The target is a phage minor tail protein from Treponema, and the sequence used here may be just one domain of it. The site lies mainly on its N-terminal loop and a helical stretch, with a further loop nearby.

Target sequence: MITFPFPITKLYGVQTGYVDNAVKQQYDSGRVVAWQKNTVVKRKYAVSCSVTRAQAQIFDEWYTKTLGGNGQPFSAPNLEGSAVQTVYRMDSPPTIEGQAYKTISMEWIEV

The binder is a nanobody with three variable loops, CDR1 to CDR3, numbered sequentially along the chain rather than by an antibody scheme.

Starting binder: EVQLVESGGGVVQPGGSLRLSCVASRITSPPRLMAWYRQTPGNQRDWLATILLNGVAAYADSVKGRFTVSRDNAKNTVYLQMNSLRPEDTALYYCRDYTHDYWGQGTLVTVSS

Folding the sequences together gives this model.
Amino acid sequence: MITFPFPITKLYGVQTGYVDNAVKQQYDSGRVVAWQKNTVVKRKYAVSCSVTRAQAQIFDEWYTKTLGGNGQPFSAPNLEGSAVQTVYRMDSPPTIEGQAYKTISMEWIEV
Amino acid sequence: EVQLVESGGGVVQPGGSLRLSCVASRITSPPRLMAWYRQTPGNQRDWLATILLNGVAAYADSVKGRFTVSRDNAKNTVYLQMNSLRPEDTALYYCRDYTHDYWGQGTLVTVSS
Repeated sequence: MITFPFPITKLYGVQTGYVDNAVKQQYDSGRVVAWQKNTVVKRKYAVSCSVTRAQAQIFDEWYTKTLGGNGQPFSAPNLEGSAVQTVYRMDSPPTIEGQAYKTISMEWIEV
Repeated sequence: EVQLVESGGGVVQPGGSLRLSCVASRITSPPRLMAWYRQTPGNQRDWLATILLNGVAAYADSVKGRFTVSRDNAKNTVYLQMNSLRPEDTALYYCRDYTHDYWGQGTLVTVSS
């Protein structure tokens, strides 16, 4: 399993939410069908990571070349503080802001 | 089937130095993202350092300033230079290839007087 490249102590500002569990599909005919996406409602998290320029390069390489984008699962220490490794996916592409010190903003979903 | 082999572990006194090596074999190109971890009995593996193909590196706060990671891409080898060793650095040290999600077998470092 691909692992998040930084320790949990690097993450901050964790906000917990829930994944929308309703799915609607619109077919080419215009017909809409809706159903429950999953049998279990999953948690999602907004998390931030403060990094140096070197660490931002490591994250960029990991995200683009090792993970291969926001659709792939990865393991990390549980964001609720347990020692158990938990599998997440990024809900959207991360953003990186700043100059000398950068902030990586991410949205993680429990898998 | 990538193989990673760590070496250079041993027994050293506090304040001493060691240089670990991790040789990658059965590969067609140097691994892009390599890391060092260590593990004490009963605990999970702790991340220590990561190094990119171009030599850019990042370190855990616990070892920053004491440990230096480097690589020789012509030899498919990553090094961990450990200085100012302390008894709490006693552990089994692993290298990891993030590109292929491979671990080495580990090399034991013991720091004791």

All structures and outcomes here are computed, and none has experimental support. Every substitution is in the binder, and each design is made from and compared with the working design, the best so far.

## Design 1

Problem: What happens when Ala58 goes to Asn in CDR2 and Tyr98 to Leu in CDR3?

Solution: The design comes out behind in the prediction and is dropped. Ala58 originally rests against target Gln55, and Tyr98 against target Pro5. The variant has no reliable pose, but losing an aromatic ring, a good partner for proline, may contribute.

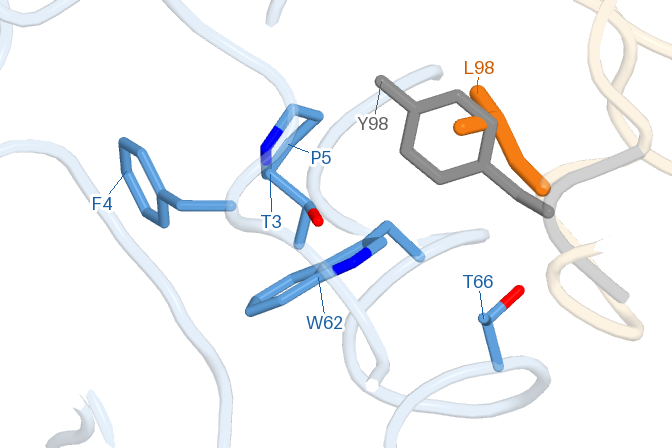
Tyr98 to Leu, laid onto the earlier pose near target Pro5, with the old side chain gray, the new one orange and target residues blue. Throughout, dashed lines are the polar contacts of just the one model drawn; only those that persist from model to model count as bonds in the text.

## Design 2

Problem: How does the binder fare with Leu52 to Phe and Asn54 to Arg in CDR2, plus Tyr98 to Asp?

Solution: The calculation disfavors the set, so the starting binder stays. Leu52 nestles among target Gln57, Ile58 and Glu61, while Asn54 only grazes Gln57. No dependable placement emerges. A bulkier ring at 52 or a charge facing target Pro5 could each be costly.

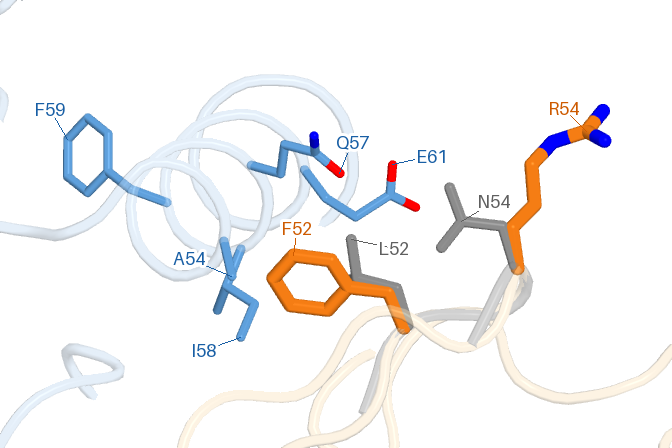
Leu52 to Phe and Asn54 to Arg, laid onto the earlier pose near target Gln57, Ile58 and Glu61.

## Design 3

Problem: What follows from Arg32 to Tyr and Leu33 to Ile in CDR1, with Ala57 to Ser in CDR2?

Solution: The predicted effect is negative, and nothing is kept. Arg32 forms a salt bridge with target Glu61, though it also lies near the like-charged target Lys65. Leu33 leans on target Trp62, and Ala57 makes little contact. The new pose is uncertain, but tyrosine cannot supply that salt bridge.

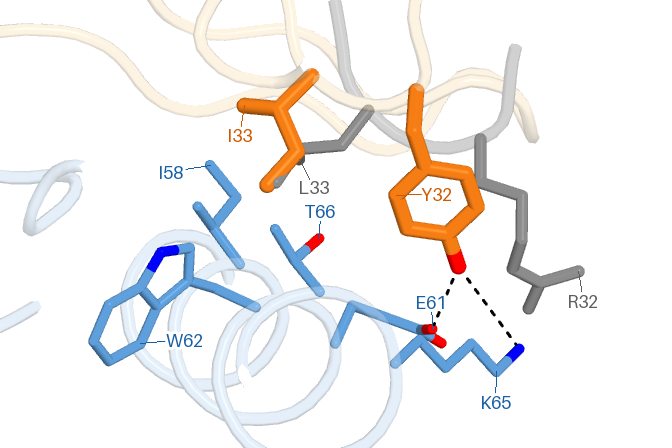
Arg32 to Tyr and Leu33 to Ile beside target Glu61, Trp62 and Lys65.

## Design 4

Problem: How do Leu33 to Ile, Thr50 to Ile in CDR2 and Asp101 to Met in CDR3 fare together?

Solution: They are predicted to be beneficial, and this becomes the working design. Ile33 keeps target Trp62 and adds Glu61. Ile50 meets target Ile58 as threonine did, now without a polar hydroxyl. Met101 packs against target Ile2, whereas aspartate touched target Met1 and hydrogen-bonded to its backbone. Better nonpolar matching is a plausible explanation, though no one substitution can claim it.

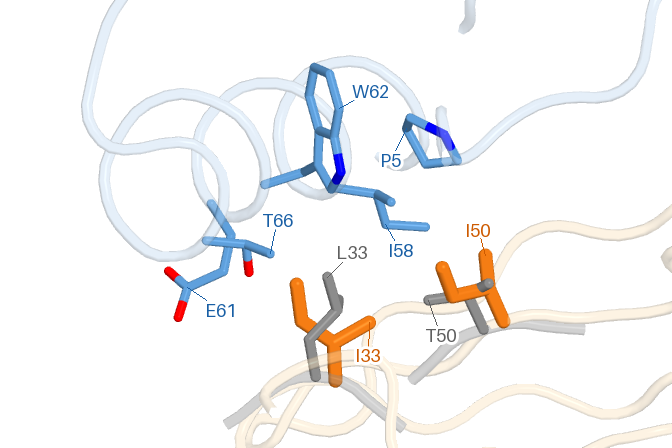
Leu33 to Ile and Thr50 to Ile near target Ile58, Glu61 and Trp62.

## Design 5

Problem: What do Tyr98 to Thr and Thr99 to Asn do in CDR3?

Solution: They are predicted to be strongly damaging and are discarded. Tyr98 now covers target Thr3 and Pro5 and hydrogen-bonds to the backbone of Phe4, while Thr99 merely brushes target Thr66. The variant cannot be placed reliably; threonine is probably too short to replace the tyrosine.

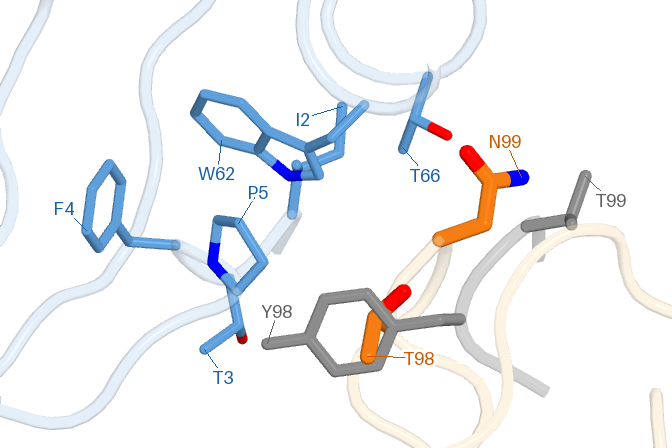
Tyr98 to Thr and Thr99 to Asn near target Thr3, Phe4, Pro5 and Thr66.

## Design 6

Problem: Where do Ala57 to Thr and Met101 to Asp leave the binder?

Solution: It comes out far behind in the prediction, so neither is kept. Ala57 lightly touches target Ala54 and Ile58, and Met101 lies against target Ile2. With no trustworthy pose, the cause stays open, though a branched side chain at 57 might disturb CDR2.

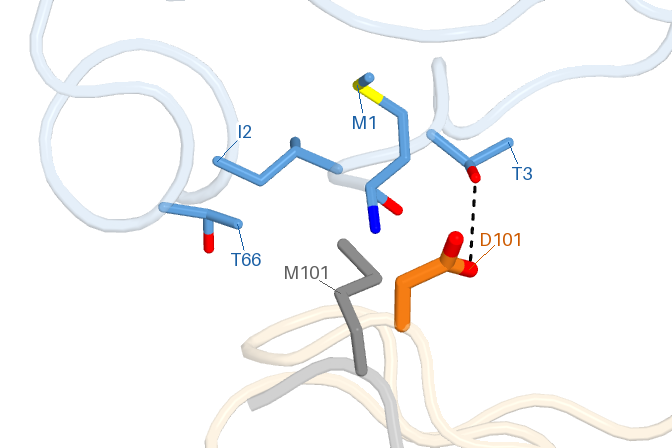
Met101 to Asp beside target Met1, Ile2 and Thr3.

## Design 7

Problem: What comes of Asn54 to Glu and Ala57 to Val, both in CDR2?

Solution: The calculation strongly disfavors the pair, and the working design stands. Both original residues only skim the target helix, yet the variant has no credible pose. Their slight contacts do not explain so large a loss.

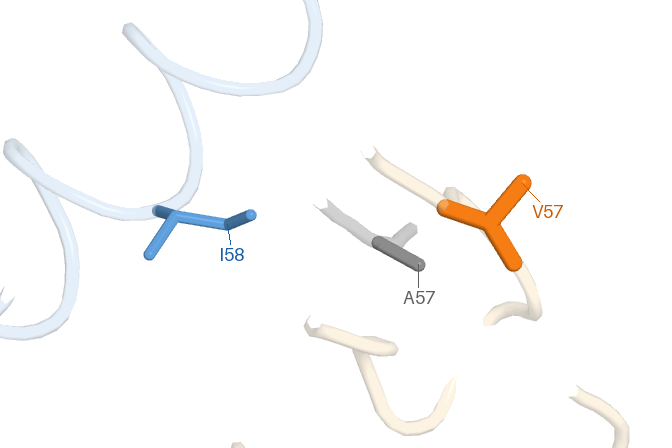
Ala57 to Val beside target Ile58.

## Design 8

Problem: How does CDR2 respond to Ile50 to Thr and Val56 to Ile?

Solution: The predicted effect is strongly negative, and both are dropped. Ile50 packs against target Ile58, and Val56 against target Ala54 and Gln57. The new arrangement is unresolved. Threonine offers less nonpolar surface, while the extra carbon at 56 may crowd the helix.

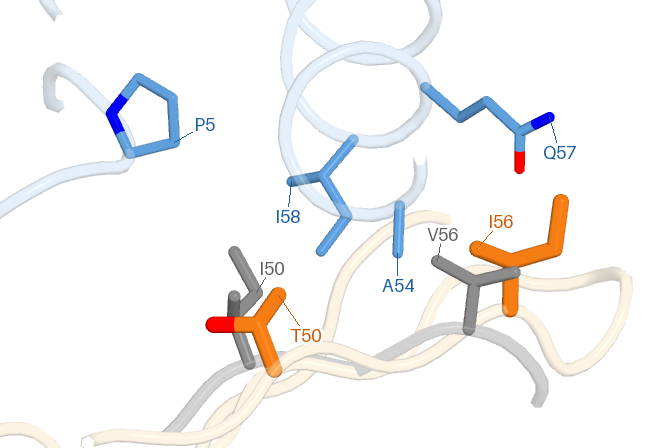
Ile50 to Thr and Val56 to Ile near target Pro5, Ala54, Gln57 and Ile58.

## Design 9

Problem: What is the effect of Ile33 to Ser with Tyr98 to His?

Solution: The pair is predicted to be highly deleterious and is set aside. No reliable pose results. Serine probably cannot cover target Glu61 and Trp62 as Ile33 does, and histidine, though aromatic, lacks the reach of tyrosine toward the backbone of target Phe4.

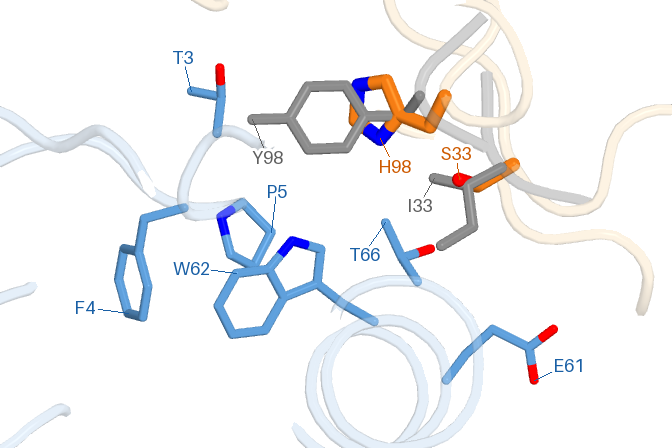
Ile33 to Ser and Tyr98 to His, laid onto the earlier pose near target Phe4, Pro5, Glu61 and Trp62.

## Design 10

Problem: What happens in CDR3 with Arg96 to Tyr and Met101 to Asp?

Solution: The calculation favors the pair, which is carried into the working design. Position 96 trades a hydrogen bond with target Thr3 for light contact with target Met1, Ile2 and Thr3. Asp101 hydrogen-bonds to the backbone of Met1 and packs against Met1 and Ile2. Binder Gln44 also gains packing with target Ala83, and binder Ile50 with target Pro5. Aspartate also appears in design 6, so its presence alone does not decide the outcome.

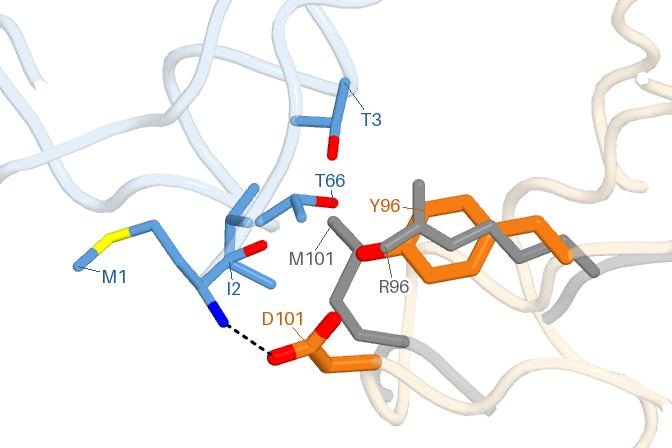
Arg96 to Tyr and Met101 to Asp beside target Met1, Ile2 and Thr3.

## Design 11

Problem: How do Leu52 to His, Ala57 to Pro and Asp101 to Glu work out?

Solution: The design falls far behind in the prediction and is dropped. The binder adopts a different pose. His52 leaves the helix to hydrogen-bond with the backbone of target Val111, Pro57 has no lasting contact, and Glu101 bonds to target Thr3 instead of Met1. These new bonds apparently cannot make up for the lost packing.

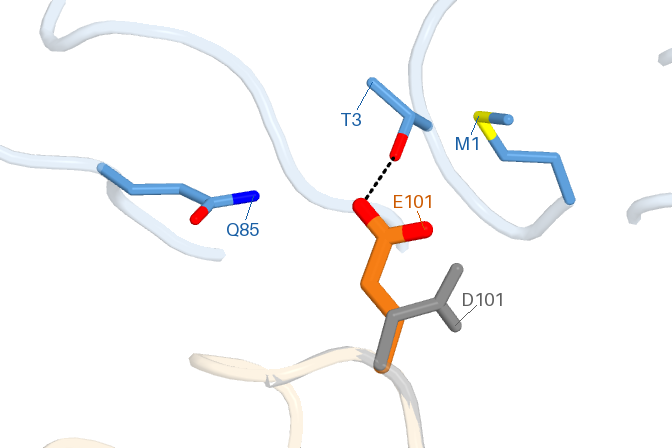
Asp101 to Glu near target Met1, Thr3 and Gln85, with the old binder laid onto the new pose.

## Design 12

Problem: What results from Ala58 to Trp, Tyr96 to Trp and Asp101 to Leu?

Solution: The set is predicted to be severely damaging, and none of it is kept. No convincing pose emerges. Tryptophan may be too large beside target Gln55 or the target's N-terminus, and leucine cannot make aspartate's side-chain hydrogen bond to target Met1.

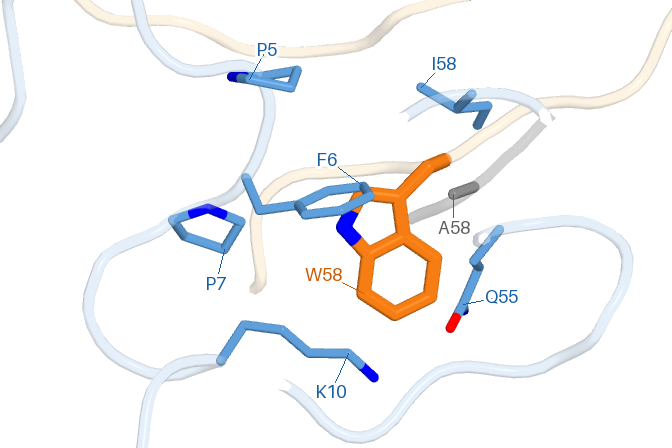
Ala58 to Trp near target Phe6, Lys10, Gln55 and Ile58.

## Design 13

Problem: How does the binder take Leu52 to Pro and Tyr98 to Arg?

Solution: The calculation heavily disfavors them, leaving the working design unchanged. The variant's placement is uncertain. Proline restricts the backbone and likely gives up leucine's fit against the target helix. Arginine replaces a ring that at this stage touches target Thr3, Pro5 and Trp62.

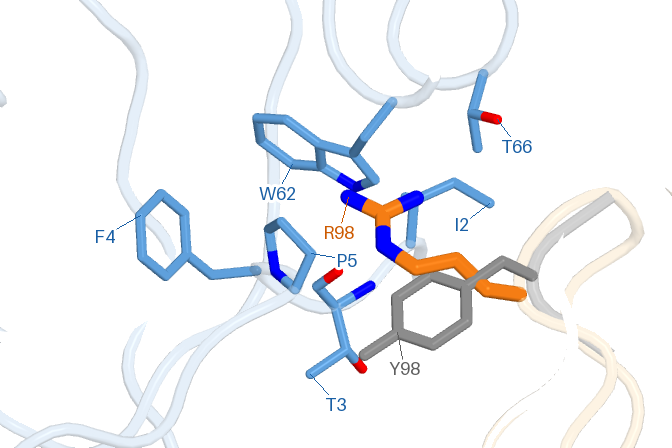
Tyr98 to Arg, laid onto the earlier pose near target Thr3, Pro5 and Trp62.

## Design 14

Problem: What do Tyr96 to Asn and Asp101 to Ser bring?

Solution: The predicted effect is negative, so both are discarded. Asn96 holds no steady contact, and Ser101 only grazes target Met1, Thr3 and Ser75. Binder Tyr98 and His100 gain backbone hydrogen bonds with target Thr3 and Met1, respectively. In the binder's framework, however, Gln44 lets go of target Ala83 and Trp47 loses its hydrogen bond to the backbone of target Pro5. The losses seem to outweigh the gains.

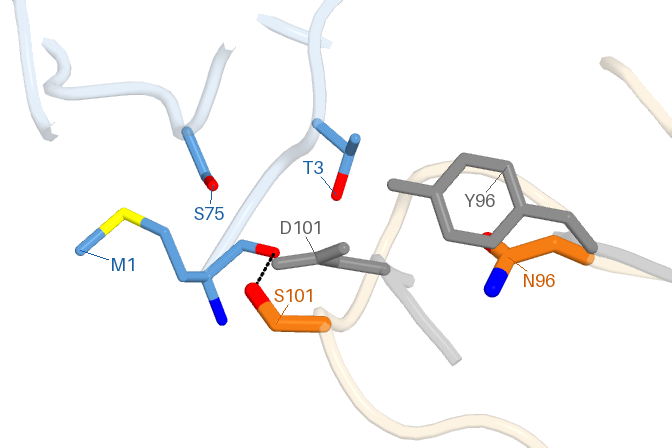
Tyr96 to Asn and Asp101 to Ser near target Met1, Thr3 and Ser75, with the old binder laid onto the new pose.

## Design 15

Problem: What follows from Ile33 to Ser together with Leu52 to Arg?

Solution: This design comes out behind in the prediction and is not kept. The pose changes, and both positions leave the target helix. Ser33 just brushes target Val87, while Arg52 forms a salt bridge with target Glu110, packs against target Val111 and hydrogen-bonds to its backbone. The nonpolar originals may help hold the binder on the helix.

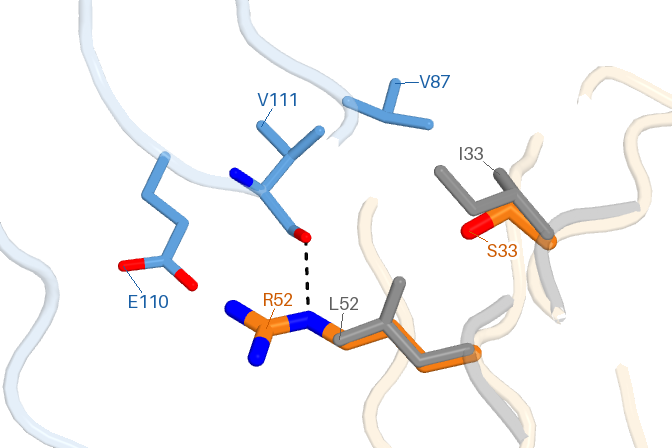
Ile33 to Ser and Leu52 to Arg near target Val87, Glu110 and Val111, with the old binder laid onto the new pose.

## Design 16

Problem: How do two conservative substitutions, Ile50 to Leu and Asp101 to Glu, fare?

Solution: They are predicted to be highly deleterious and are dropped. Ile50 spans target Pro5 and Ile58, and Asp101 sits against target Met1 and Ile2. The variant has no dependable pose, suggesting that branching at 50 or side-chain geometry at 101 matters even when the chemistry is preserved.

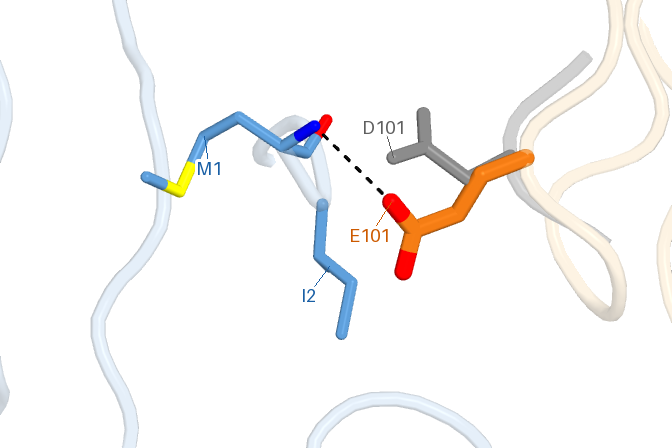
Asp101 to Glu beside target Met1 and Ile2.

## Design 17

Problem: What happens with Ala58 to Leu and Asp101 to Met?

Solution: The pair is predicted to be strongly advantageous and enters the working design. Alanine reaches only target Gln55, whereas Leu58 also meets target Phe6 and Lys10, probably filling space between the helix and the N-terminal segment. Met101 loses the hydrogen bond but keeps packing against target Met1 and Ile2. Elsewhere in the binder, Arg32 gains packing with target Glu61 and Val56 with target Gln55, Asn54 hydrogen-bonds to target Gln57, and Tyr98 leaves target Trp62. The two substitutions share the credit.

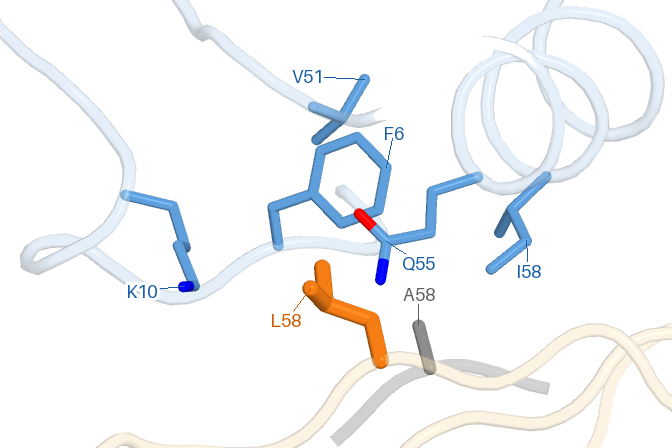
Ala58 to Leu among target Phe6, Lys10, Gln55 and Ile58.

## Design 18

Problem: What is the effect of Ala57 to Ser with Tyr96 to Arg?

Solution: The calculation strongly disfavors the pair, and neither is kept. Ala57 now makes a backbone hydrogen bond to target Gln55, and Tyr96 both packs against and hydrogen-bonds to target Thr3. No reliable pose survives. Arginine also bonds to Thr3 in earlier designs, so these contacts alone do not explain the drop.

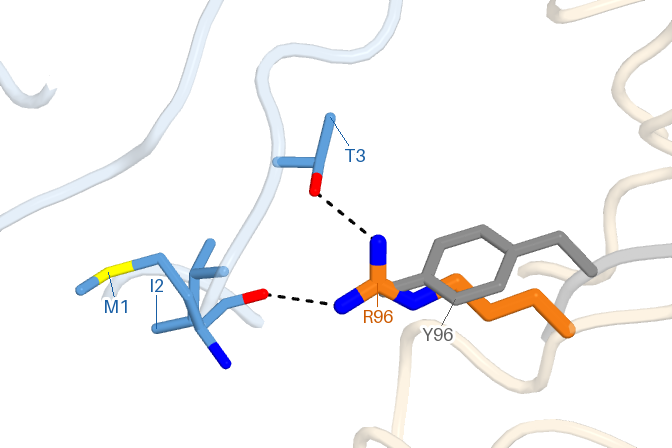
Tyr96 to Arg beside target Met1, Ile2 and Thr3.

## What the predictions favor

Design 17 is the best overall and comes out far ahead of the start in the prediction, although its modelled interface is only moderately confident. It carries Leu33 to Ile, Thr50 to Ile, Ala58 to Leu, Arg96 to Tyr and Asp101 to Met.

Final binder: EVQLVESGGGVVQPGGSLRLSCVASRITSPPRIMAWYRQTPGNQRDWLAIILLNGVALYADSVKGRFTVSRDNAKNTVYLQMNSLRPEDTALYYCYDYTHMYWGQGTLVTVSS

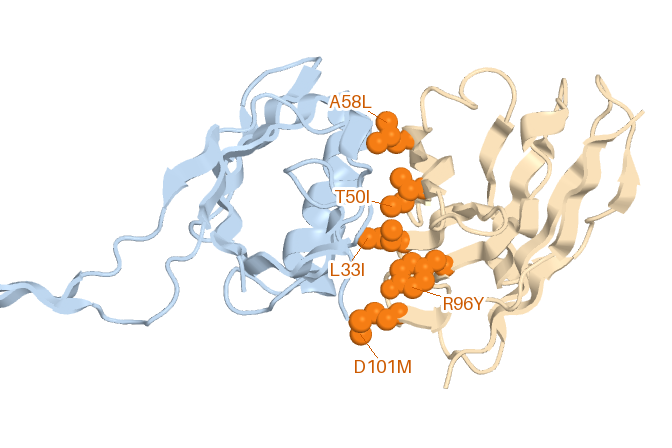
The whole final complex, with the target pale blue, the binder pale orange and side chains that differ from the start as orange spheres.

Because substitutions always come in groups, preferences at single positions are inferences. Along the target helix, the predictions favor medium-sized aliphatic binder residues: Ile33 on Glu61 and Trp62, Ile50 and Leu52 on Ile58, Val56 on Ala54 and Gln55, and Leu58 reaching across to Phe6 and Lys10. Binder Arg32 adds a salt bridge to target Glu61, and binder Asn54 a hydrogen bond to target Gln57.

On the target's N-terminal loop, they favor aromatic binder side chains, with Tyr96 at Thr3, Tyr98 over Thr3 and Pro5, and Trp47 against Pro7. Binder position 101 covers target Met1 and Ile2, with methionine in the best design and aspartate workable in some settings. Binder Gln44 holds target Ala83.

What to avoid, by these predictions, is replacing Leu52, Tyr98 or the small Ala57, since every design that does so falls behind. Designs with serine at 33, leucine at 50, asparagine or tryptophan at 58, a charge at 54 or glutamate at 101 are also disfavored. Overall, the calculation favors closely fitted packing across the helix and N-terminal loop, supported by a few polar contacts.